The target is the IIA component of a glucose-subfamily PTS system from Bacillota: MFNFFKKKEELKNNIVVNDDAIVAIADGQLIDVTTVPDPVFAEKMMGDSVAFTYDGDKVVLCSPANGELSVLFPTGHAFGITTKRGVELLVHCGVNTVEANGDGFTVLSKKQGDSVKAGDPIVEVDLKKLRAKYNMSTMLVVTNANAQTIQFIEPTTVKLGQSIIK

The starting binder is a 113-residue nanobody: QVQLQESGGGLVQAGGSLRLSCAASGNSFELNALGWYRQAPGKEREFVAAINRKGLTFYADSVKGRFTISRDNAKNTVYLQMNSLKPEDTAVYYCASYILRYWGQGTQVTVSS

Here is the predicted structure of the unmutated complex.
């Protein structure tokens, strides 16, 4: 009996993907970012991107890739992942949600600078509270493709850890 | 954490030109989409132009064809070349980081008729 190895099998969400993978950050709907009511995101001013919507009163947003949590906004509304290939990914939860000043966002156990795996929980979002004031579409933006070819799949229902690139 | 400092404003006659500069510092996410807003007295702040790290540009309709935004990534500096200036362009011009919704102190542009 090798019980002393149980810690490795207690990985959250139990998702194992290669270092090139970019995956859905929660269960939900992948949608065309051009439908988001914010020209910064809808016109892709920061890079190629997709958006997600979620049902329910809460959601946990997870890392879309293996890499480093290179930026974690203290308000919890956005975070950045730098992949092992040097691709920079921004996850921005909601439109204008920096104005919530952290209300409705709970930063979980990961901190800025931490190593992350795809599917690692980053922030819990109180959608019921935030929908009272904000459009809660979440944007996943490739802010630096680092010379990689990244093509997103077409809009569809997705599950946490499902690949969202072709 | 992001720092934005505008310069280059001034008084100019209608039809003239000015070039604004914005020196920026911050991490790569904060510096990705930079640009300019402006605010005339008694009016709301309005979008003027933006540029991303790859050089893709975006303009308000009111300035398209007259203003050109550019950036020097090595210097982390964004420029706004303003040609064919009109009295309606009179405003305080703010450099902006779009992710943070953060502005600099602003630089005054005054276009006399």
């Amino acid at each position: 009996m090798f019980n002393f190895f149980k810690k490795k099998e207690e990985l959250k969400n139990n998702i194992v993907v290669n270092d090139d993978a970019i995956v859905a950050i929660a269960d939900g709907q992948l949608i065309d970012v051009t439908t988001v009511p914010d020209p910064v995101f809808a016109e892709k001013m920061m890079g190629d991107s997709v958006a997600f919507t979620y049902d329910g009163d809460k959601v946990v947003l997870c890392s879309p890739a293996n890499g480093e949590l290179s930026v974690l906004f203290p308000t919890g509304h956005a975070f950045g992942i730098t992949t092992k290939r040097g691709v920079e990914l921004l996850v921005h939860c909601g439109v204008n949600t920096v104005e919530a000043n952290g209300d409705g966002f709970t930063v979980l156990s990961k901190k800025q600078g931490d190593s992350v795996k795809a599917g690692d929980p980053i922030v819990e979002v109180d959608l019921k509270k935030l929908r009272a004031k904000y459009n809660m579409s979440t944007m996943l933006v490739v802010t630096n493709a680092n010379a990689q070819t990244i093509q997103f799949i077409e809009p569809t229902t997705v599950k946490l850890g499902q690949s969202i690139i072709k | 954490q992001v720092q934005l400092q505008e310069s280059g404003g001034g008084l100019v006659q209608a039809g003239g030109s000015l070039r604004l500069s914005c020196a920026a510092s911050g991490n790569s996410f904060e510096l990705n989409a930079l640009g300019w807003y402006r605010q005339a007295p008694g009016k709301e702040r309005e979008f003027v132009a933006a540029i991303n790290r790859k050089g893709l540009t975006f303009y308000a309709d009111s300035v398209k064809g007259r203003f050109t935004i550019s950036r020097d990534n090595a210097k982390n500096t964004v420029y706004l070349q303003m040609n064919s200036l009109k009295p309606e362009d009179t405003a305080v011009y703010y450099c902006a980081s779009y992710i943070l919704r953060y502005w600099g102190q602003g630089t005054q542009v005054t276009v006399s008729s």

The site combines strands bearing the target's Val71, Glu88, Leu90 and Thr143, loops bearing Met45, Met46 and Phe73, and helical positions such as Val40. It is largely nonpolar, with some charged residues among the hydrophobic ones. The nanobody, numbered sequentially along its chain, meets it with all three CDR loops. Every structure and outcome here is a model's prediction, and none has been measured in the lab.

What happens when the binder's Tyr98, in CDR3, changes to Leu? Predicted binding is stronger. Both side chains rest against the target's Val40, and the binder's Ile99 actually loses its contact with the target's Phe73, so the contacts don't explain the gain. A compact aliphatic group may simply fit beside valine more easily. This variant becomes the parent sequence, the best so far and the base for further substitutions.

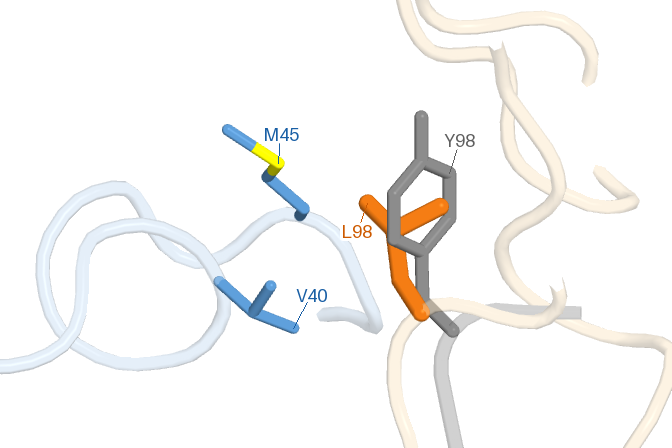
Tyr98 to Leu near the target's Val40 and Met45, with the old side chain in gray, the new one in orange and target residues in blue. Throughout, dashed lines are the polar contacts of just the one model drawn; only those that persist from model to model count as bonds in the text.

How does the binder fare with Asn32 to His in CDR1 and Arg101 to Ile in CDR3? It underperforms badly in silico. Asn32 only grazed the target, whereas His32 hydrogen-bonds to the backbone of Met46 and lies against Met46 and Thr143. Ile101 touches the target's Val98 but gives up arginine's salt bridge to Asp38. That lost charge pair may outweigh the new contacts, though the two substitutions can't be judged separately.

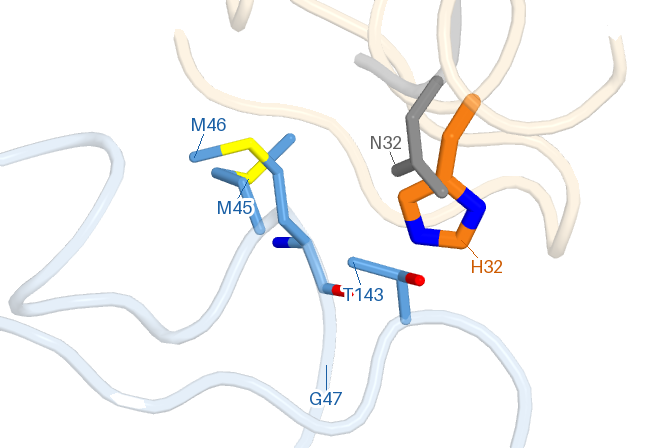
Asn32 to His, with the target's Met45, Met46 and Thr143.

What about Leu98 to Arg? By the model, this variant is far less likely to bind. Leucine sat against the target's Val40, but arginine finds no steady partner, and the salt bridge from the binder's Arg101 to the target's Asp38 disappears too. A charged group is probably a poor match for this nonpolar spot.

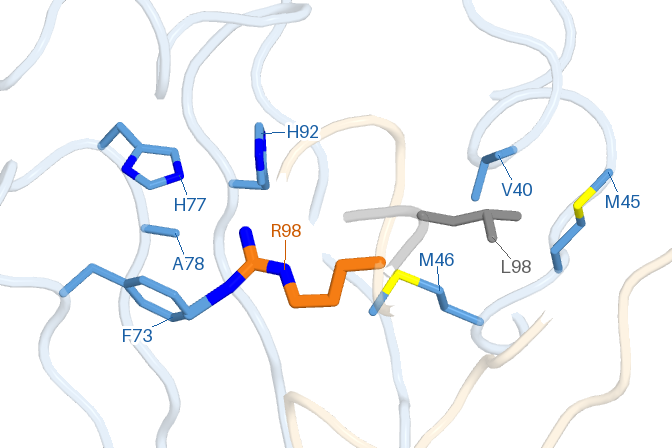
Leu98 to Arg, with target residues including Val40, Met45 and Met46.

In CDR1, what does Phe29 to Asp do? Predicted binding becomes much weaker. The phenyl ring lay across the target's Val71, Gly80, Glu88, Leu89, Leu90 and Thr143. Aspartate gives up that packing and puts a negative charge close to Glu88, so lost burial and repulsion likely both contribute.

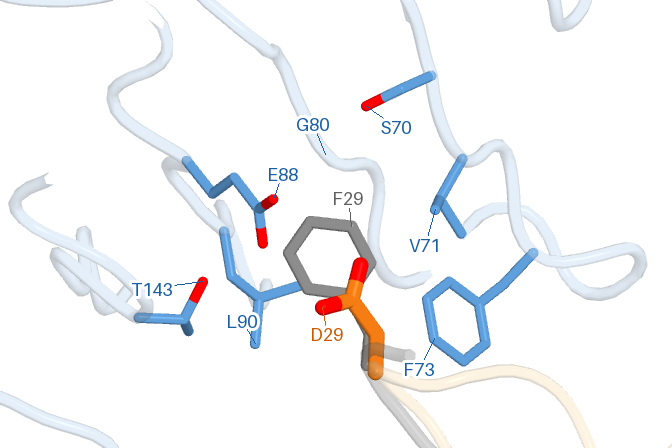
Phe29 to Asp, with target residues including Val71, Glu88 and Leu90.

Next, what comes of combining Phe29 to Leu with Leu100 to Gly and Arg101 to Tyr in CDR3? The variant falls far behind the parent sequence in silico. Leu29 still reaches the target's Val71, Leu90 and Thr143, but misses Gly80, Glu88 and Leu89. Gly100 hardly meets the target's Phe73, which leucine leaned on, and Tyr101 trades the Asp38 salt bridge for contact with Val98. Any of these losses could matter.

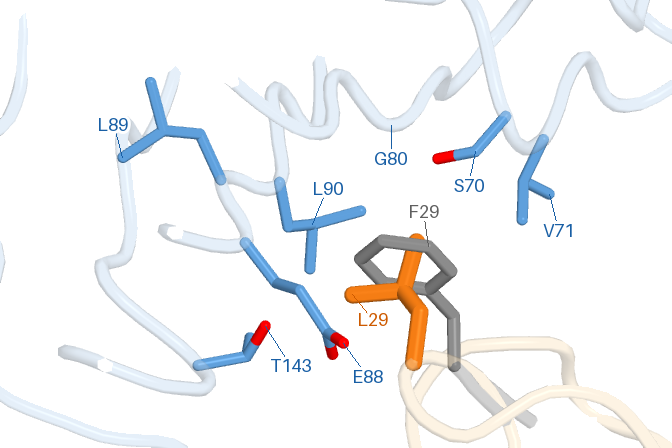
Phe29 to Leu, with target residues including Val71, Leu89 and Leu90.

And Ser28 to Thr together with Phe29 to Gly, both in CDR1? The model makes binding much less likely. Neither new residue holds a steady contact, and the nanobody shifts on the target. Ser28 had only brushed the target's Glu88, so removal of the ring is the likelier cause. A new hydrogen bond from the binder's Asn32 to the backbone of the target's Met46 does not make up the loss.

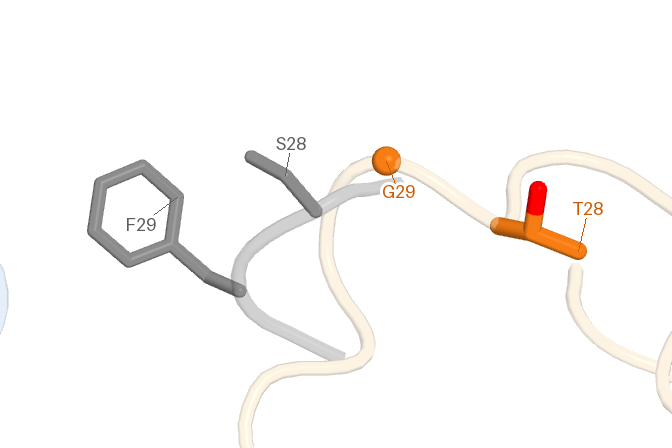
Phe29 to Gly and Ser28 to Thr, with the old binder laid onto the new pose and no target residue close enough to draw.

Moving to CDR2, how does Phe58 to Met compare? Predicted binding is about the same. Methionine keeps the ring's contact with the target's Met45 and adds Pro39. On the binder, Leu56 takes up contact with Met45 as the framework's Phe47 loses it, and Arg53 gains a hydrogen bond to the backbone of the target's Thr143. Either nonpolar side chain seems to serve at 58, and the parent sequence keeps Phe.

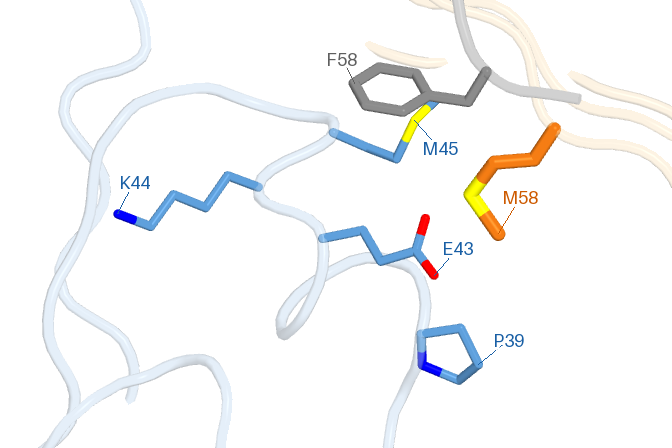
Phe58 to Met, with the target's Pro39, Glu43, Lys44 and Met45.

What if Glu30 to Leu in CDR1 joins Ala50 to Val and Phe58 to Ser in CDR2? This variant underperforms in silico. Leu30 reaches the target's Val71 where glutamate had no steady partner, and Val50 meets Met45 more fully than alanine did. Ser58 still touches Met45 and adds a hydrogen bond to Glu43. These apparent gains leave the decline unexplained, although serine offers much less nonpolar surface than the ring it replaces.

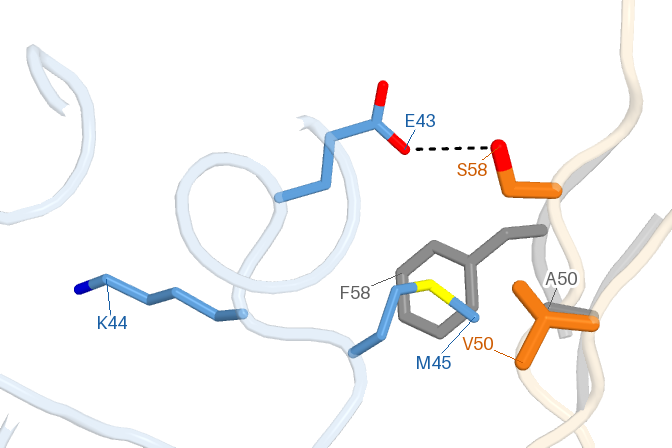
Phe58 to Ser and Ala50 to Val, with the target's Glu43, Lys44 and Met45.

Back in CDR1, what is the effect of Ser28 to Ile? Predicted binding strengthens, and this becomes the parent sequence. Serine skimmed the target's Glu88, while isoleucine skims both Glu88 and Val71. Such light contact hardly accounts for the improvement, but the branched side chain may add a little nonpolar cover or steady the loop.

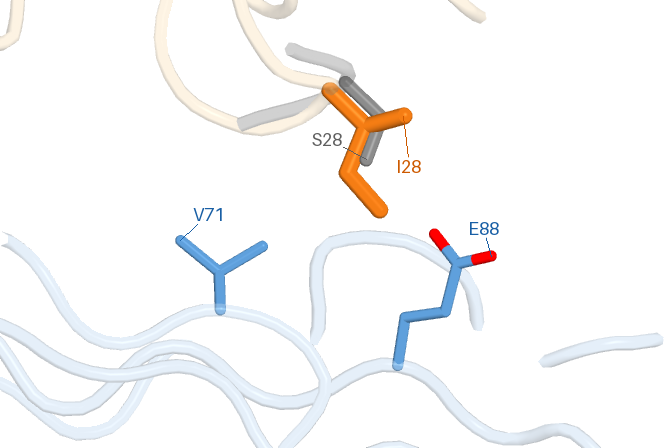
Ser28 to Ile, with the target's Val71 and Glu88.

How does Ala50 to Gly play out in CDR2? The variant is less likely to bind, by the model. Alanine's faint contact with the target's Met45 vanishes, as does the salt bridge between the binder's Arg53 and the target's Glu88. Glycine allows more backbone motion, so the methyl group may have helped hold CDR2 in position.

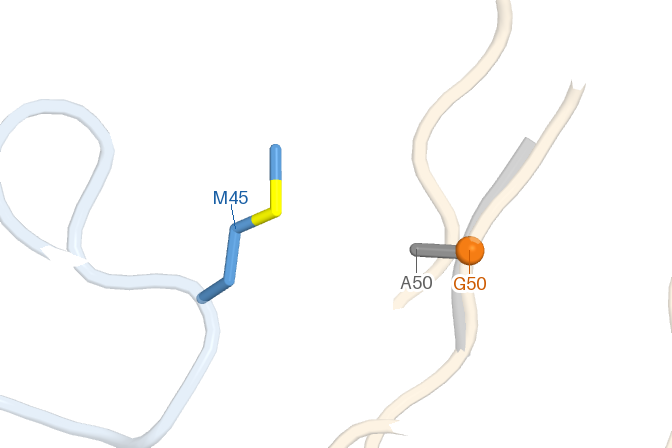
Ala50 to Gly, with the target's Met45.

What changes with Leu100 to Ile in CDR3? In silico, the two perform about equally. Leucine rests on the target's Phe73 and isoleucine on its Val98, apparently an even exchange of hydrophobic contacts. Leu100 stays.

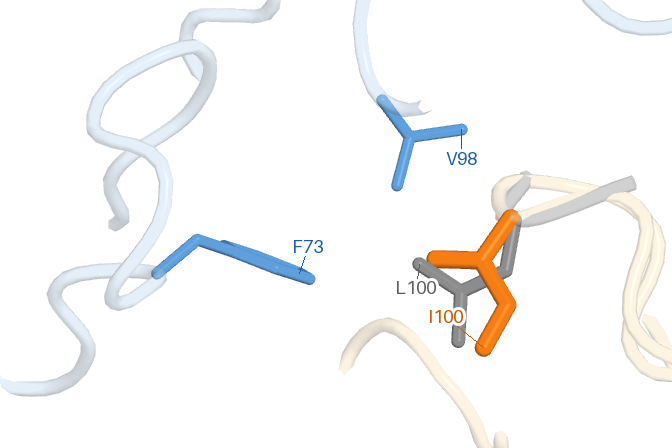
Leu100 to Ile, with the target's Phe73 and Val98.

And Phe29 to Ala on its own? Predicted binding is far weaker. In this parent sequence the ring covers the target's Val71, Phe73, Gly80, Leu89, Leu90 and Thr143, and alanine keeps none of those contacts. Since no charge is introduced, the result suggests that losing the ring's packing is costly in itself.

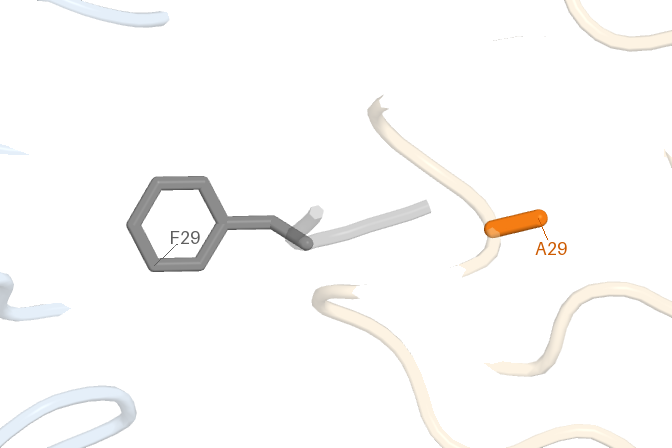
Phe29 to Ala, with the old binder laid onto the new pose and no target residue close enough to draw.

With Ile28 now in place, what does Leu98 to Tyr do? Restoring the original residue makes binding far less likely, by the model. Both side chains again touch the target's Val40, so the contacts offer no explanation. The direction agrees with the earlier comparison, however: leucine is preferred with either Ser or Ile at binder position 28.

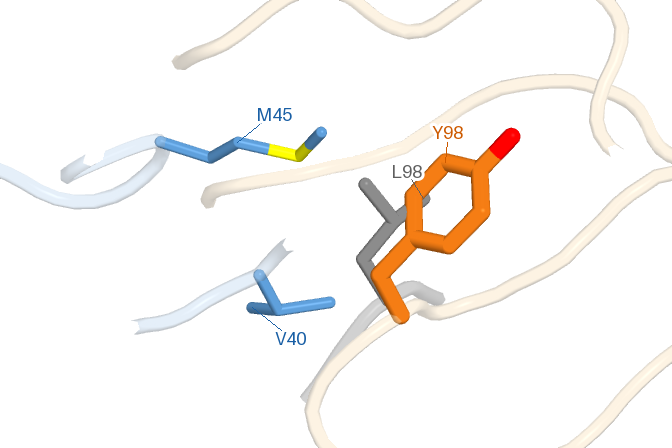
Leu98 to Tyr, with the target's Val40 and Met45.

How do Phe29 to Trp and Ala33 to Leu fare together in CDR1? The pair outperforms the parent sequence in silico and is carried forward. Tryptophan covers the same target patch as phenylalanine, except for Thr143. Where Ala33 was only just in reach of the target's Met45 and Met46, leucine presses against both and against Val40. Filling that hydrophobic space is a plausible source of the gain, though neither substitution is tested alone.

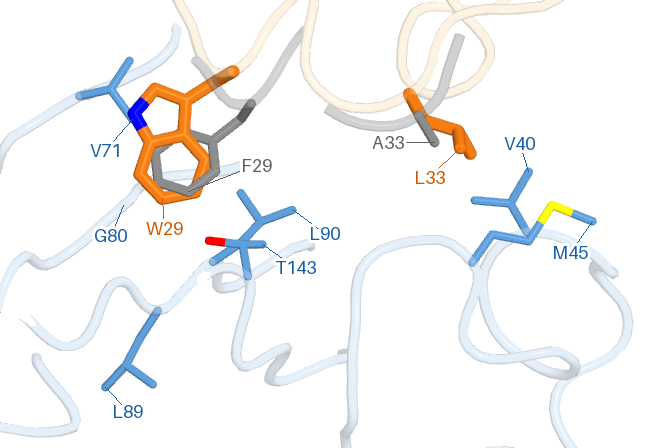
Phe29 to Trp and Ala33 to Leu, with target residues including Val40, Met45, Val71 and Leu90.

What follows from Trp29 to Phe, Leu56 to Arg and Ile99 to Leu, one in each CDR? Predicted binding is stronger, and all three enter the parent sequence. Phe29 regains the target's Thr143. Leu99 keeps isoleucine's contacts with Met46 and His92 and adds Phe41 and Leu90. Arg56 lightly touches the target's Glu43 and Lys44, where leucine had no steady contact.

Elsewhere, the binder's Asn27 gains the target's Val71, while Leu100 loses Phe73 and Arg101 loses its salt bridge to Asp38, which therefore seems dispensable here. The wider reach of Leu99 may help, but the credit belongs to the set.

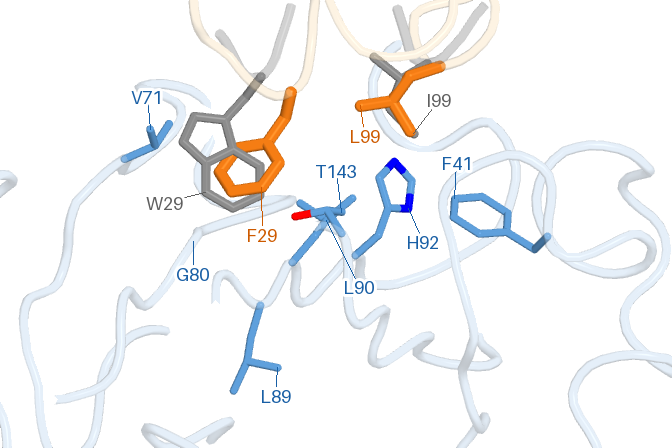
Trp29 to Phe and Ile99 to Leu, with target residues including Phe41, Val71, Leu90 and His92.

What is the result of Phe29 to His and Glu30 to His in CDR1, plus Leu98 to Glu in CDR3? The variant underperforms by a wide margin in silico. Phe29 covered its broad patch, Glu30 lay against the target's Phe73 and Leu98 against Val40, yet none of the replacements makes a steady contact. The nanobody shifts, and its framework Arg45 forms a salt bridge with the target's Glu99. Putting polar groups at two hydrophobic contact points probably undoes the original fit.

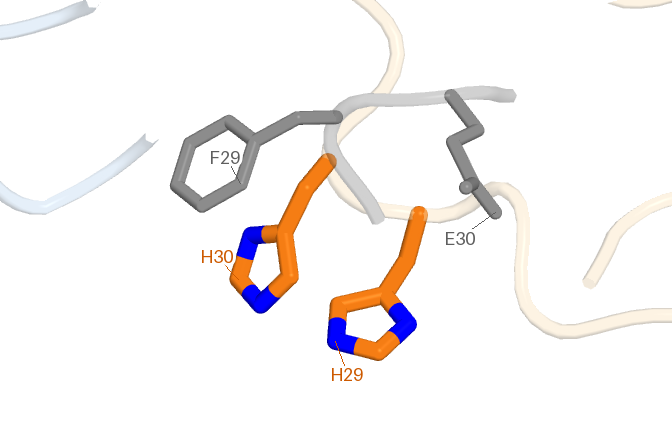
Phe29 to His and Glu30 to His, with the old binder laid onto the new pose and no target residue close enough to draw.

The best design overall carries Ser28 to Ile, Ala33 to Leu, Leu56 to Arg, Tyr98 to Leu and Ile99 to Leu. It far outperforms the starting nanobody in silico, and its interface is predicted with confidence: QVQLQESGGGLVQAGGSLRLSCAASGNIFELNLLGWYRQAPGKEREFVAAINRKGRTFYADSVKGRFTISRDNAKNTVYLQMNSLKPEDTAVYYCASLLLRYWGQGTQVTVSS

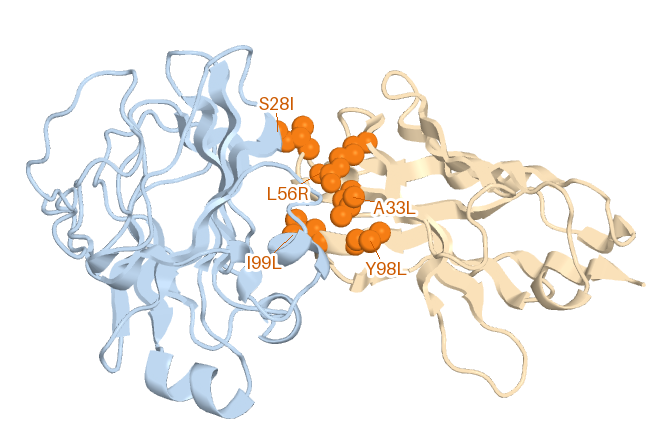
The final complex, with the target in pale blue, the binder in pale orange and side chains that differ from the start as orange spheres.

For this target, the predictions favor a large, hydrophobic aromatic at binder position 29, lying over the target's Val71, Phe73, Gly80, Leu89 and Leu90. Phe fills that role, and Trp is accommodated alongside Leu33. They also favor leucine at 98, against the target's Val40. Leucines at 33 and 99 extend the packing across the target's Phe41, Met45, Met46 and His92, though each arrived with other substitutions. Ile is preferred to Ser at 28, and either Phe or Met suits 58, beside the target's Met45.

Polar contacts complete the modelled interface: the binder's Asn52 bonds to the target's Met45 backbone, Arg53 pairs with Glu88, Lys54 bonds to Asn144 and Arg101 to Asn96. The predictions argue against small or acidic residues at binder position 29, Arg or Tyr at 98, and Gly at 50. They also caution against choosing a variant simply because it adds contacts or hydrogen bonds.